User: The target is a peptidoglycan binding-like domain-containing protein from an Actinomycetota bacterium, possibly just one domain of it: MLYLTSPNFRGDDVTQLQSLLSRLGFDCGRVDGIFGPLLAHAISEFQKNAGVSIDGICSTDTVAALERLSSQTGEGPGISSLRDTERFRTTGDERKLRRVVVGQFGGLSGVARLISRALRDAHEIVMLVDEPDVAAHVLAANHFQADTYIGLEAHAESECTIAFYAVPGFSSAGGELLSNAIADALRAVLPQLTVNCVGMRLPILRETRMPAVMCSLGPFDVITQHGPEVAEAIAAALALD

The starting design is a 77-residue minibinder: SSREEMKEQLRRFADRVEKGLNEMYKELYRDLQRFQEENAGGDEELLKMARDLFLEFAAVRWKMLPRITKIKNILDQ

This is the structural model for those sequences.
Amino acid sequence: MLYLTSPNFRGDDVTQLQSLLSRLGFDCGRVDGIFGPLLAHAISEFQKNAGVSIDGICSTDTVAALERLSSQTGEGPGISSLRDTERFRTTGDERKLRRVVVGQFGGLSGVARLISRALRDAHEIVMLVDEPDVAAHVLAANHFQADTYIGLEAHAESECTIAFYAVPGFSSAGGELLSNAIADALRAVLPQLTVNCVGMRLPILRETRMPAVMCSLGPFDVITQHGPEVAEAIAAALALD
Amino acid sequence: SSREEMKEQLRRFADRVEKGLNEMYKELYRDLQRFQEENAGGDEELLKMARDLFLEFAAVRWKMLPRITKIKNILDQ
């Protein structure tokens, strides 16, 4: 029995499940052997299609249904072919047309819109996700096939944190570089801000399949009072490779 | 309890705290949005009080999230 828990289940059985669901056309995110929220969602969608209990749990009934449908559908490109598409987009001249998701979780809708406008003016392809639910952001970023994800939220304290994905033994090089660029740009336009970069294992950073950062910006009044400067700084940092 | 049993218990505790913070953030933000929509054009001081209370919770949450990450990383080593 496999299900969403903390710590997430890991192993070859999870990888096998992800591969099987991907072949059946269900979006599991990365085939990384880690049972995260995207895998739980993919199982729920499969269960809905297969007419079994919808609970996001890979039980005996779900495995039996997977085996039945897998033997009936044959082989074809599935969600795993999206990784080959991602590799294609990172080669040649197509890399000039970057796909960016700007996510806002709370308090920074205006700043997020300004960032999106600046990126579009710089000829980036932009999707804005204004939603407090992490799963919505992850789904949007992965389905949009974003080259970069940036998340935003506000708080009252005089401290900004730019988080990139890191766990023991692994960190996102693209996320770390982006986080440092954003922090430097923010310090340049608003020297009074305290800005720290930190490695974290937040779901938004782990489940997205591209370089990603999460920006927790404060204090709210200063950030929003200087919205255009903040947005320009973040957009400029995102334009740097 | 063995060291490994204690680590698993602490992991579940840290996960519960993080999940609680994230669910509360989501629900409080939705409640704030509803309050702002229902009272658009109303008393600006009351609207500011509601927003500030949410932002203060968000700050507490962001102080705790790095601590929770650090704990989980130690436990996974």

Where do they meet?

Model: The binder uses two helices. The first lies against target loops around F105 and P132. The second runs past the target's F220, E153 to E157, M200 to L202, and P168. Every structure and outcome here is computed, and none of these binders has been made or tested. Each round mutates one binder residue in the parent, the best design so far.

User: What does N73T do? The binder's N73 rests on target P168 and hydrogen-bonds to R201.

Model: It is predicted to bind far more weakly. Threonine keeps the P168 contact but loses the hydrogen bond, and binder K72 also comes off R201. A shorter, branched side chain probably cannot reach the arginine as asparagine does.

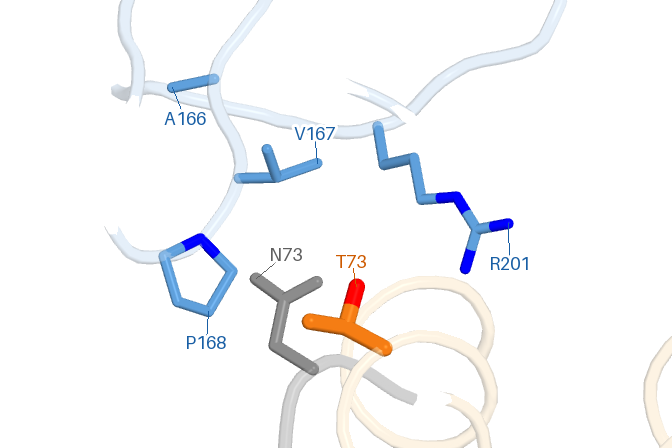
N73T near target P168 and R201, with the old side chain gray, the new one orange and target residues blue. The close-ups each come from a single predicted structure, whose polar contacts are dashed; the text counts only contacts that most of the models share.

User: And L55S? L55 nestles among target A154, H155, A156 and F220, with a backbone-to-backbone hydrogen bond to A156.

Model: Serine comes out far behind in the prediction. No reliable binding arrangement emerges, so there are no new contacts to read. A small polar group likely leaves this largely nonpolar pocket unfilled.

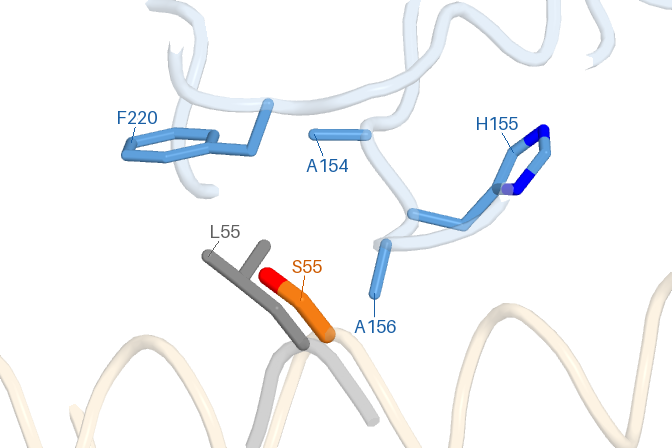
L55S beside target A154, H155, A156 and F220.

User: What about N73D, replacing the amide that touches target P168 and R201 with an acid?

Model: That ranks worse, and the parent stays. Aspartate still touches P168 and forms a salt bridge with R201, while binder K63 gains one with target E157. These contacts look attractive and do not explain the drop.

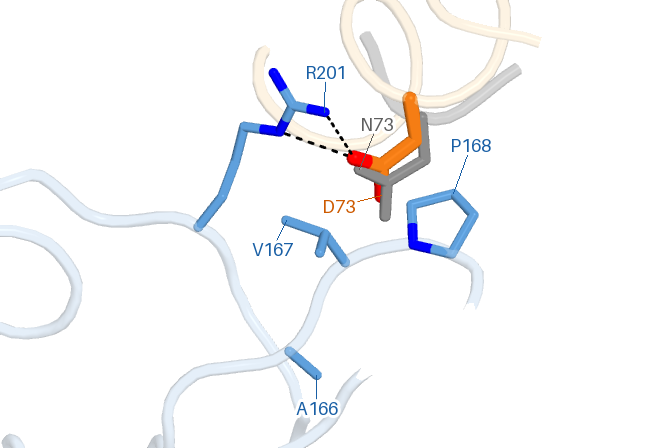
N73D with target A166, V167, P168 and R201.

User: How does L55I fare, in leucine's pocket between target A154 to A156 and F220?

Model: It is expected to hurt badly, and again the binder's placement is uncertain. Isoleucine is as large and oily as leucine but branches nearer the backbone. Taken with the serine result, this suggests the pocket needs leucine's shape as well as its hydrophobicity.

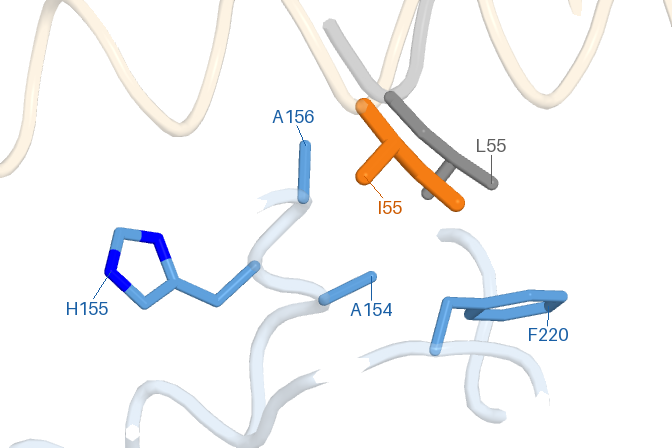
L55I among target A154, H155, A156 and F220.

User: In the first helix, R30 forms a salt bridge with target E131 and leans on P132. What happens with R30K?

Model: The change is computed to be unfavorable. Lysine keeps the P132 contact but loses the salt bridge, although binder Y25 gains a hydrogen bond to the target's F105 backbone. Arginine's longer reach and broad charged tip probably suit E131 better.

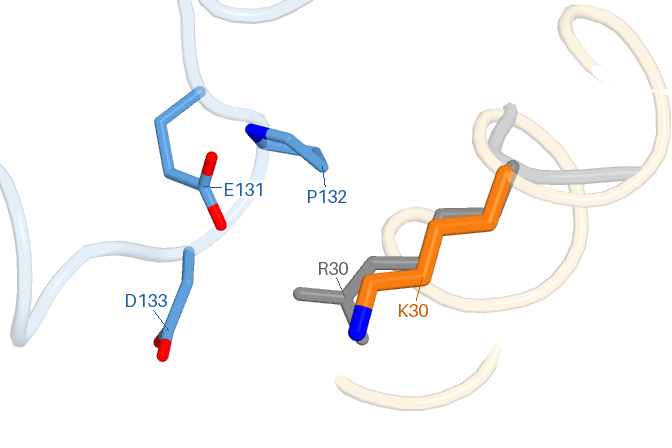
R30K next to target E131, P132 and D133.

User: T69 lies against target M200 and R201. What does T69N give?

Model: It is predicted to bind more tightly and becomes the parent. Asparagine keeps both contacts and adds a hydrogen bond to the backbone of R201. Its polar tip seems to reach a main-chain group that threonine leaves unused.

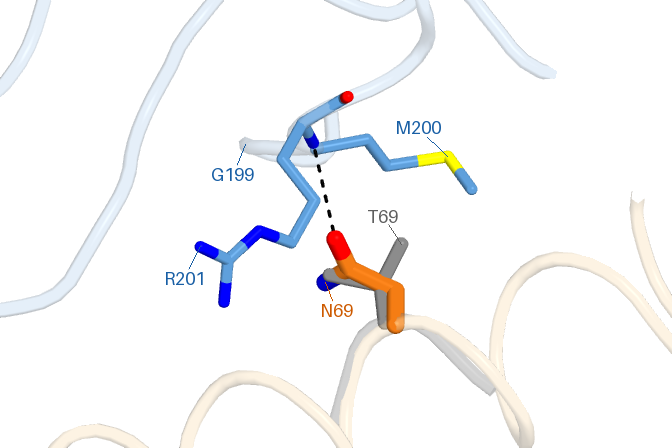
T69N alongside target G199, M200 and R201.

User: What of E27N? The binder's E27 has no lasting contact with the target.

Model: It ranks about level, so E27 stays. Asparagine makes no steady contact either, which likely explains the indifference. The parent's backbone hydrogen bond between binder K72 and target R201 disappears without evident cost.

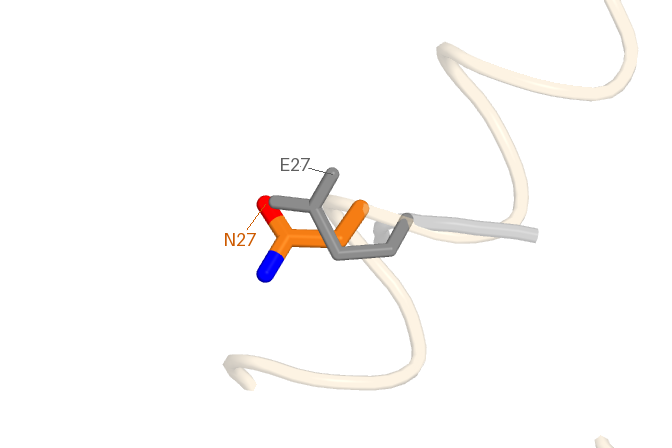
E27N, with no target residue close enough to draw.

User: N69 touches target M200 and R201 and bonds to the R201 backbone. How does N69E compare?

Model: Glutamate comes out behind in the prediction. It keeps those contacts and adds a salt bridge to R201, while binder K72 loses its backbone bond. The contacts give no clear reason, though the longer side chain may fit awkwardly so near the target's main chain.

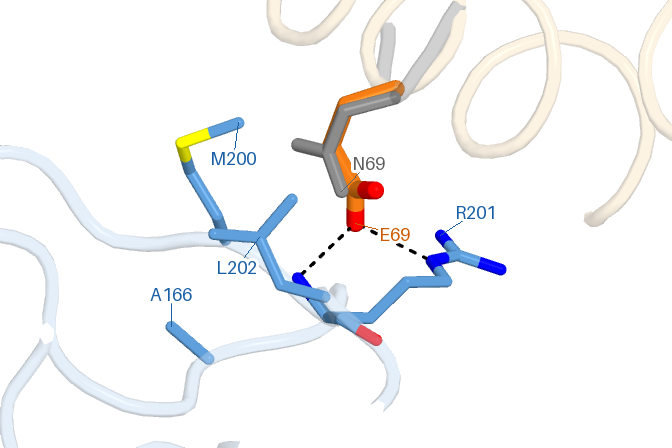
N69E near target M200, R201 and L202, with the old binder overlaid on the new pose.

User: And N69D, at that same contact with target M200 and the R201 backbone?

Model: Predicted binding is essentially unchanged, and asparagine is kept. Aspartate preserves both the packing and the backbone hydrogen bond. Since it matches asparagine in size, glutamate's trouble is more likely length than charge.

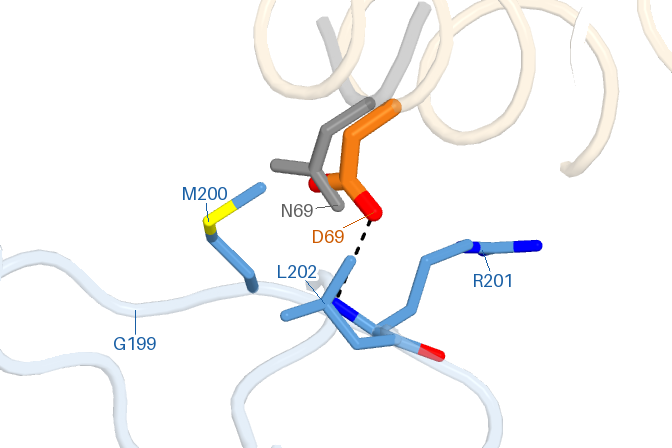
N69D with target G199, M200, R201 and L202.

User: P66 sits within the second helix and touches target M200. What does P66L do?

Model: It ranks better and is carried forward. Leucine also rests on M200, and binder N69 gains a hydrogen bond to the target's G199 backbone. Binder Y25 and W62 lose their contacts with target E153. Proline lacks the backbone NH that a helix uses for hydrogen bonding, so leucine may regularize the helix while giving methionine a good nonpolar partner. The two effects cannot be separated here.

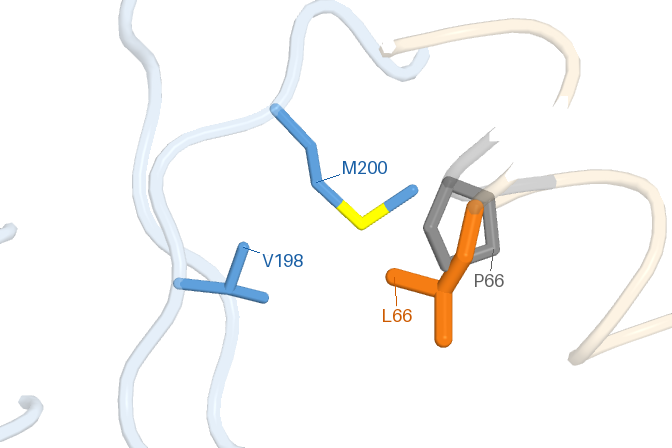
P66L beside target V198 and M200.

User: The binder's E18 only grazes target P203. What about E18Y?

Model: The prediction hardly moves, and the parent stands. Tyrosine settles against P203, while binder K72 loses its backbone bond to target R201. An added contact at the rim apparently contributes little.

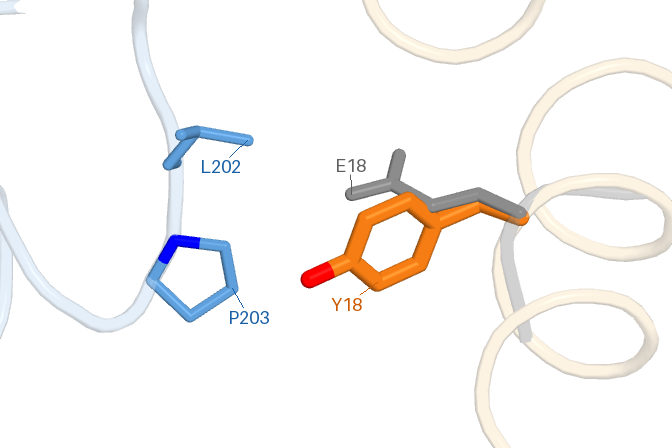
E18Y near target L202 and P203, with the old binder overlaid on the new pose.

User: In this parent, D76 touches target P168 and forms a salt bridge with R201. How does D76W fare?

Model: It comes out about even and is not adopted. Tryptophan gives up the salt bridge but lies on target V167 and P168 and hydrogen-bonds to the P168 backbone. Binder K72 loses its backbone bond, and binder R11 no longer sits close to the like-charged R201. Gains and losses may cancel.

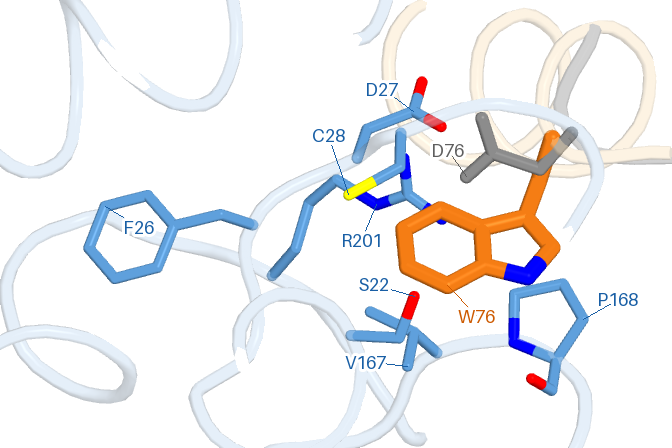
D76W with target residues including V167, P168 and R201, the old binder overlaid on the new pose.

User: Y25 lies against target F105 and hydrogen-bonds to the G106 backbone. What happens with Y25R?

Model: It is expected neither to help nor to hurt, so tyrosine remains. Arginine still lies on F105, bonds to that residue's backbone instead, and forms a salt bridge with target E153. Binder W62 also regains contact with E153. Either long side chain with a polar tip seems able to serve here.

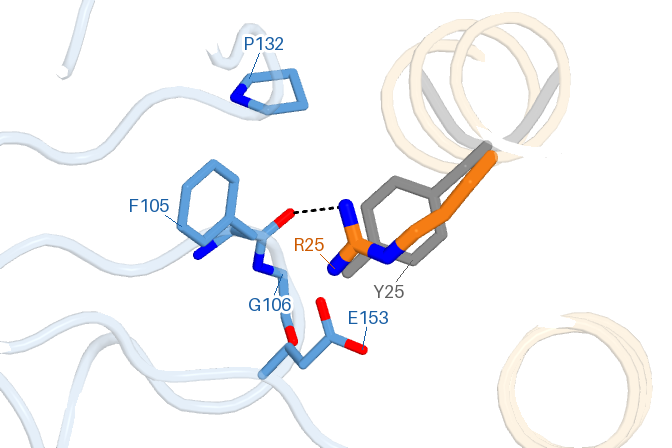
Y25R among target F105, G106, P132 and E153.

User: What does N73D do in the current parent, where N73 still touches target P168 and bonds to R201?

Model: This time it ranks about the same, and N73 is retained. Aspartate again keeps P168 and forms a salt bridge with R201. Binder N69 trades its bond to target G199 for further bonding to R201, K72 loses its backbone bond, and R11 is no longer near R201. The earlier penalty may depend on the surrounding residues, but neither parent benefits from the charge.

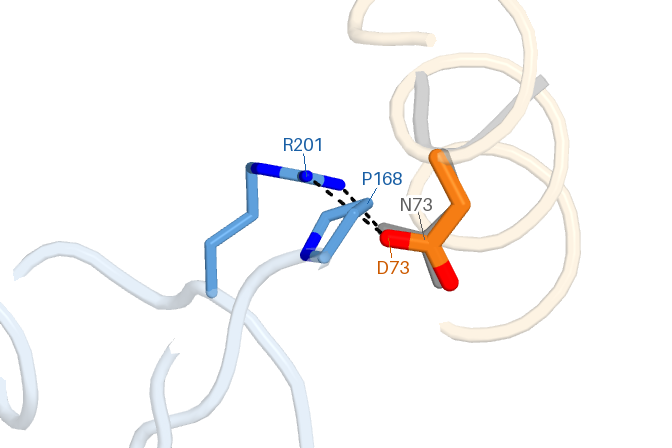
N73D next to target P168 and R201.

User: N69 now bonds to the backbones of target G199 and R201 and touches M200. What about N69S?

Model: There is no appreciable predicted change, and the parent is kept. Serine retains only the R201 backbone bond, while binder W62 picks up contact with target A163. Asparagine, aspartate and serine all make that bond with a short side chain, which may be what this position needs.

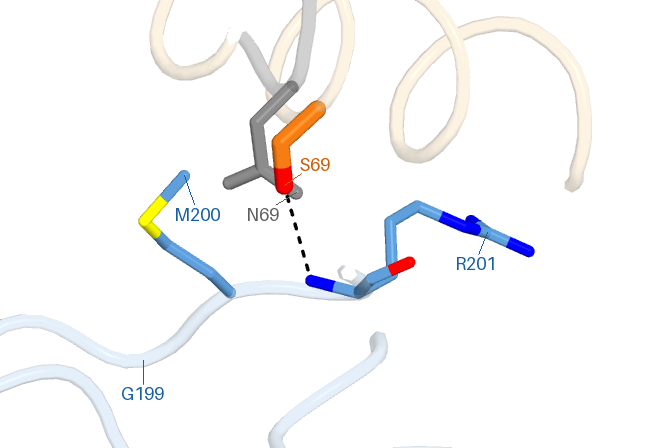
N69S alongside target G199, M200 and R201.

User: K72 lies along target R201 and has a backbone hydrogen bond to it. How does K72R compare?

Model: The two are computed to be roughly equivalent, so lysine stays. Arginine keeps the packing without the hydrogen bond, and binder R11 is no longer close to R201. That bond comes and goes in several neutral rounds, so it probably matters little.

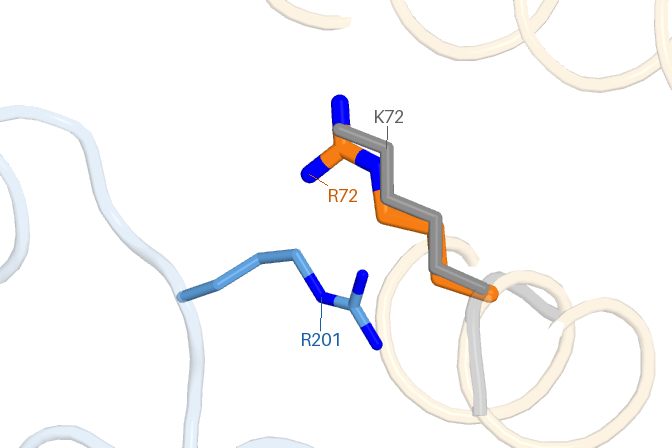
K72R beside target R201, with the old binder overlaid on the new pose.

User: In the parent, L65 just brushes target M200 and L202. What does L65F give?

Model: It ranks on a par with the parent and is left out. Phenylalanine rests against L202, binder W62 gains contact with target A163, and binder K72 loses its backbone bond. There seems to be room for a ring but little reward for it.

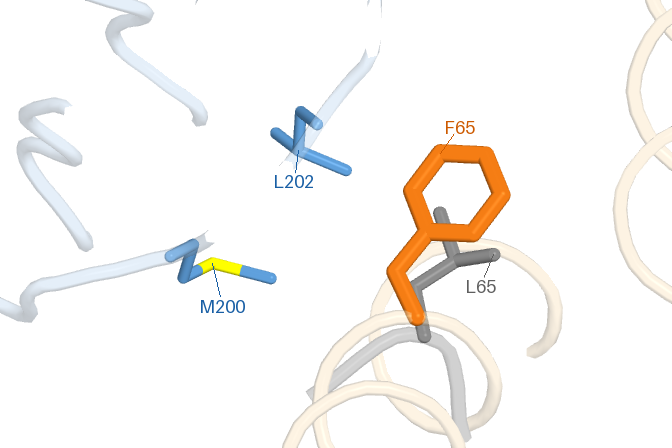
L65F near target M200 and L202.

User: Y29 hydrogen-bonds to target Q104 and sits against G106 and P132. What about Y29E?

Model: It is predicted to bind about as tightly, and tyrosine is kept. Glutamate still touches G106 and P132 but loses the Q104 bond, suggesting that neither that bond nor the ring is essential.

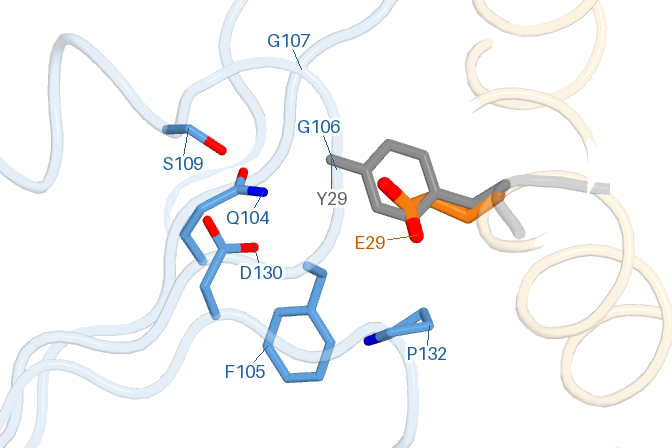
Y29E with target residues including Q104, G106 and P132.

User: Which design is best overall?

Model: T69N+P66L, which comes out far ahead of the start and has a confidently predicted interface: SSREEMKEQLRRFADRVEKGLNEMYKELYRDLQRFQEENAGGDEELLKMARDLFLEFAAVRWKMLLRINKIKNILDQ

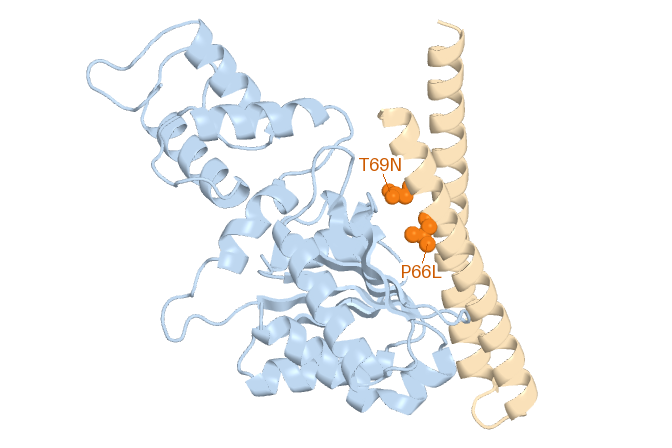
The final complex, target pale blue and binder pale orange, with the side chains that differ from the start as orange spheres.

User: So what does this target want from a binder?

Model: The predictions favor leucine at binder position 55, filling the pocket of target A154, H155, A156 and F220. They favor arginine at 30 to reach target E131, and asparagine at 73 to meet P168 and R201. Along the target's G199 to R201 stretch, they prefer leucine to proline at binder position 66, and a short polar residue at 69 that can bond to the backbone: asparagine, with aspartate or serine comparable.

Binder W62 lies among target T161, M200, L202, M214 and S216, while binder R51 and R61 pair with target D221 and E153. These look important, but no round varies them. Binder positions 18, 25, 27, 29, 65, 72 and 76 each accept the one replacement tried, without gain.

The predictions argue against serine or isoleucine at 55, threonine at 73, lysine at 30, and glutamate or threonine at 69. They also give no reason to add acids around target R201, since the new salt bridges there never improve predicted binding.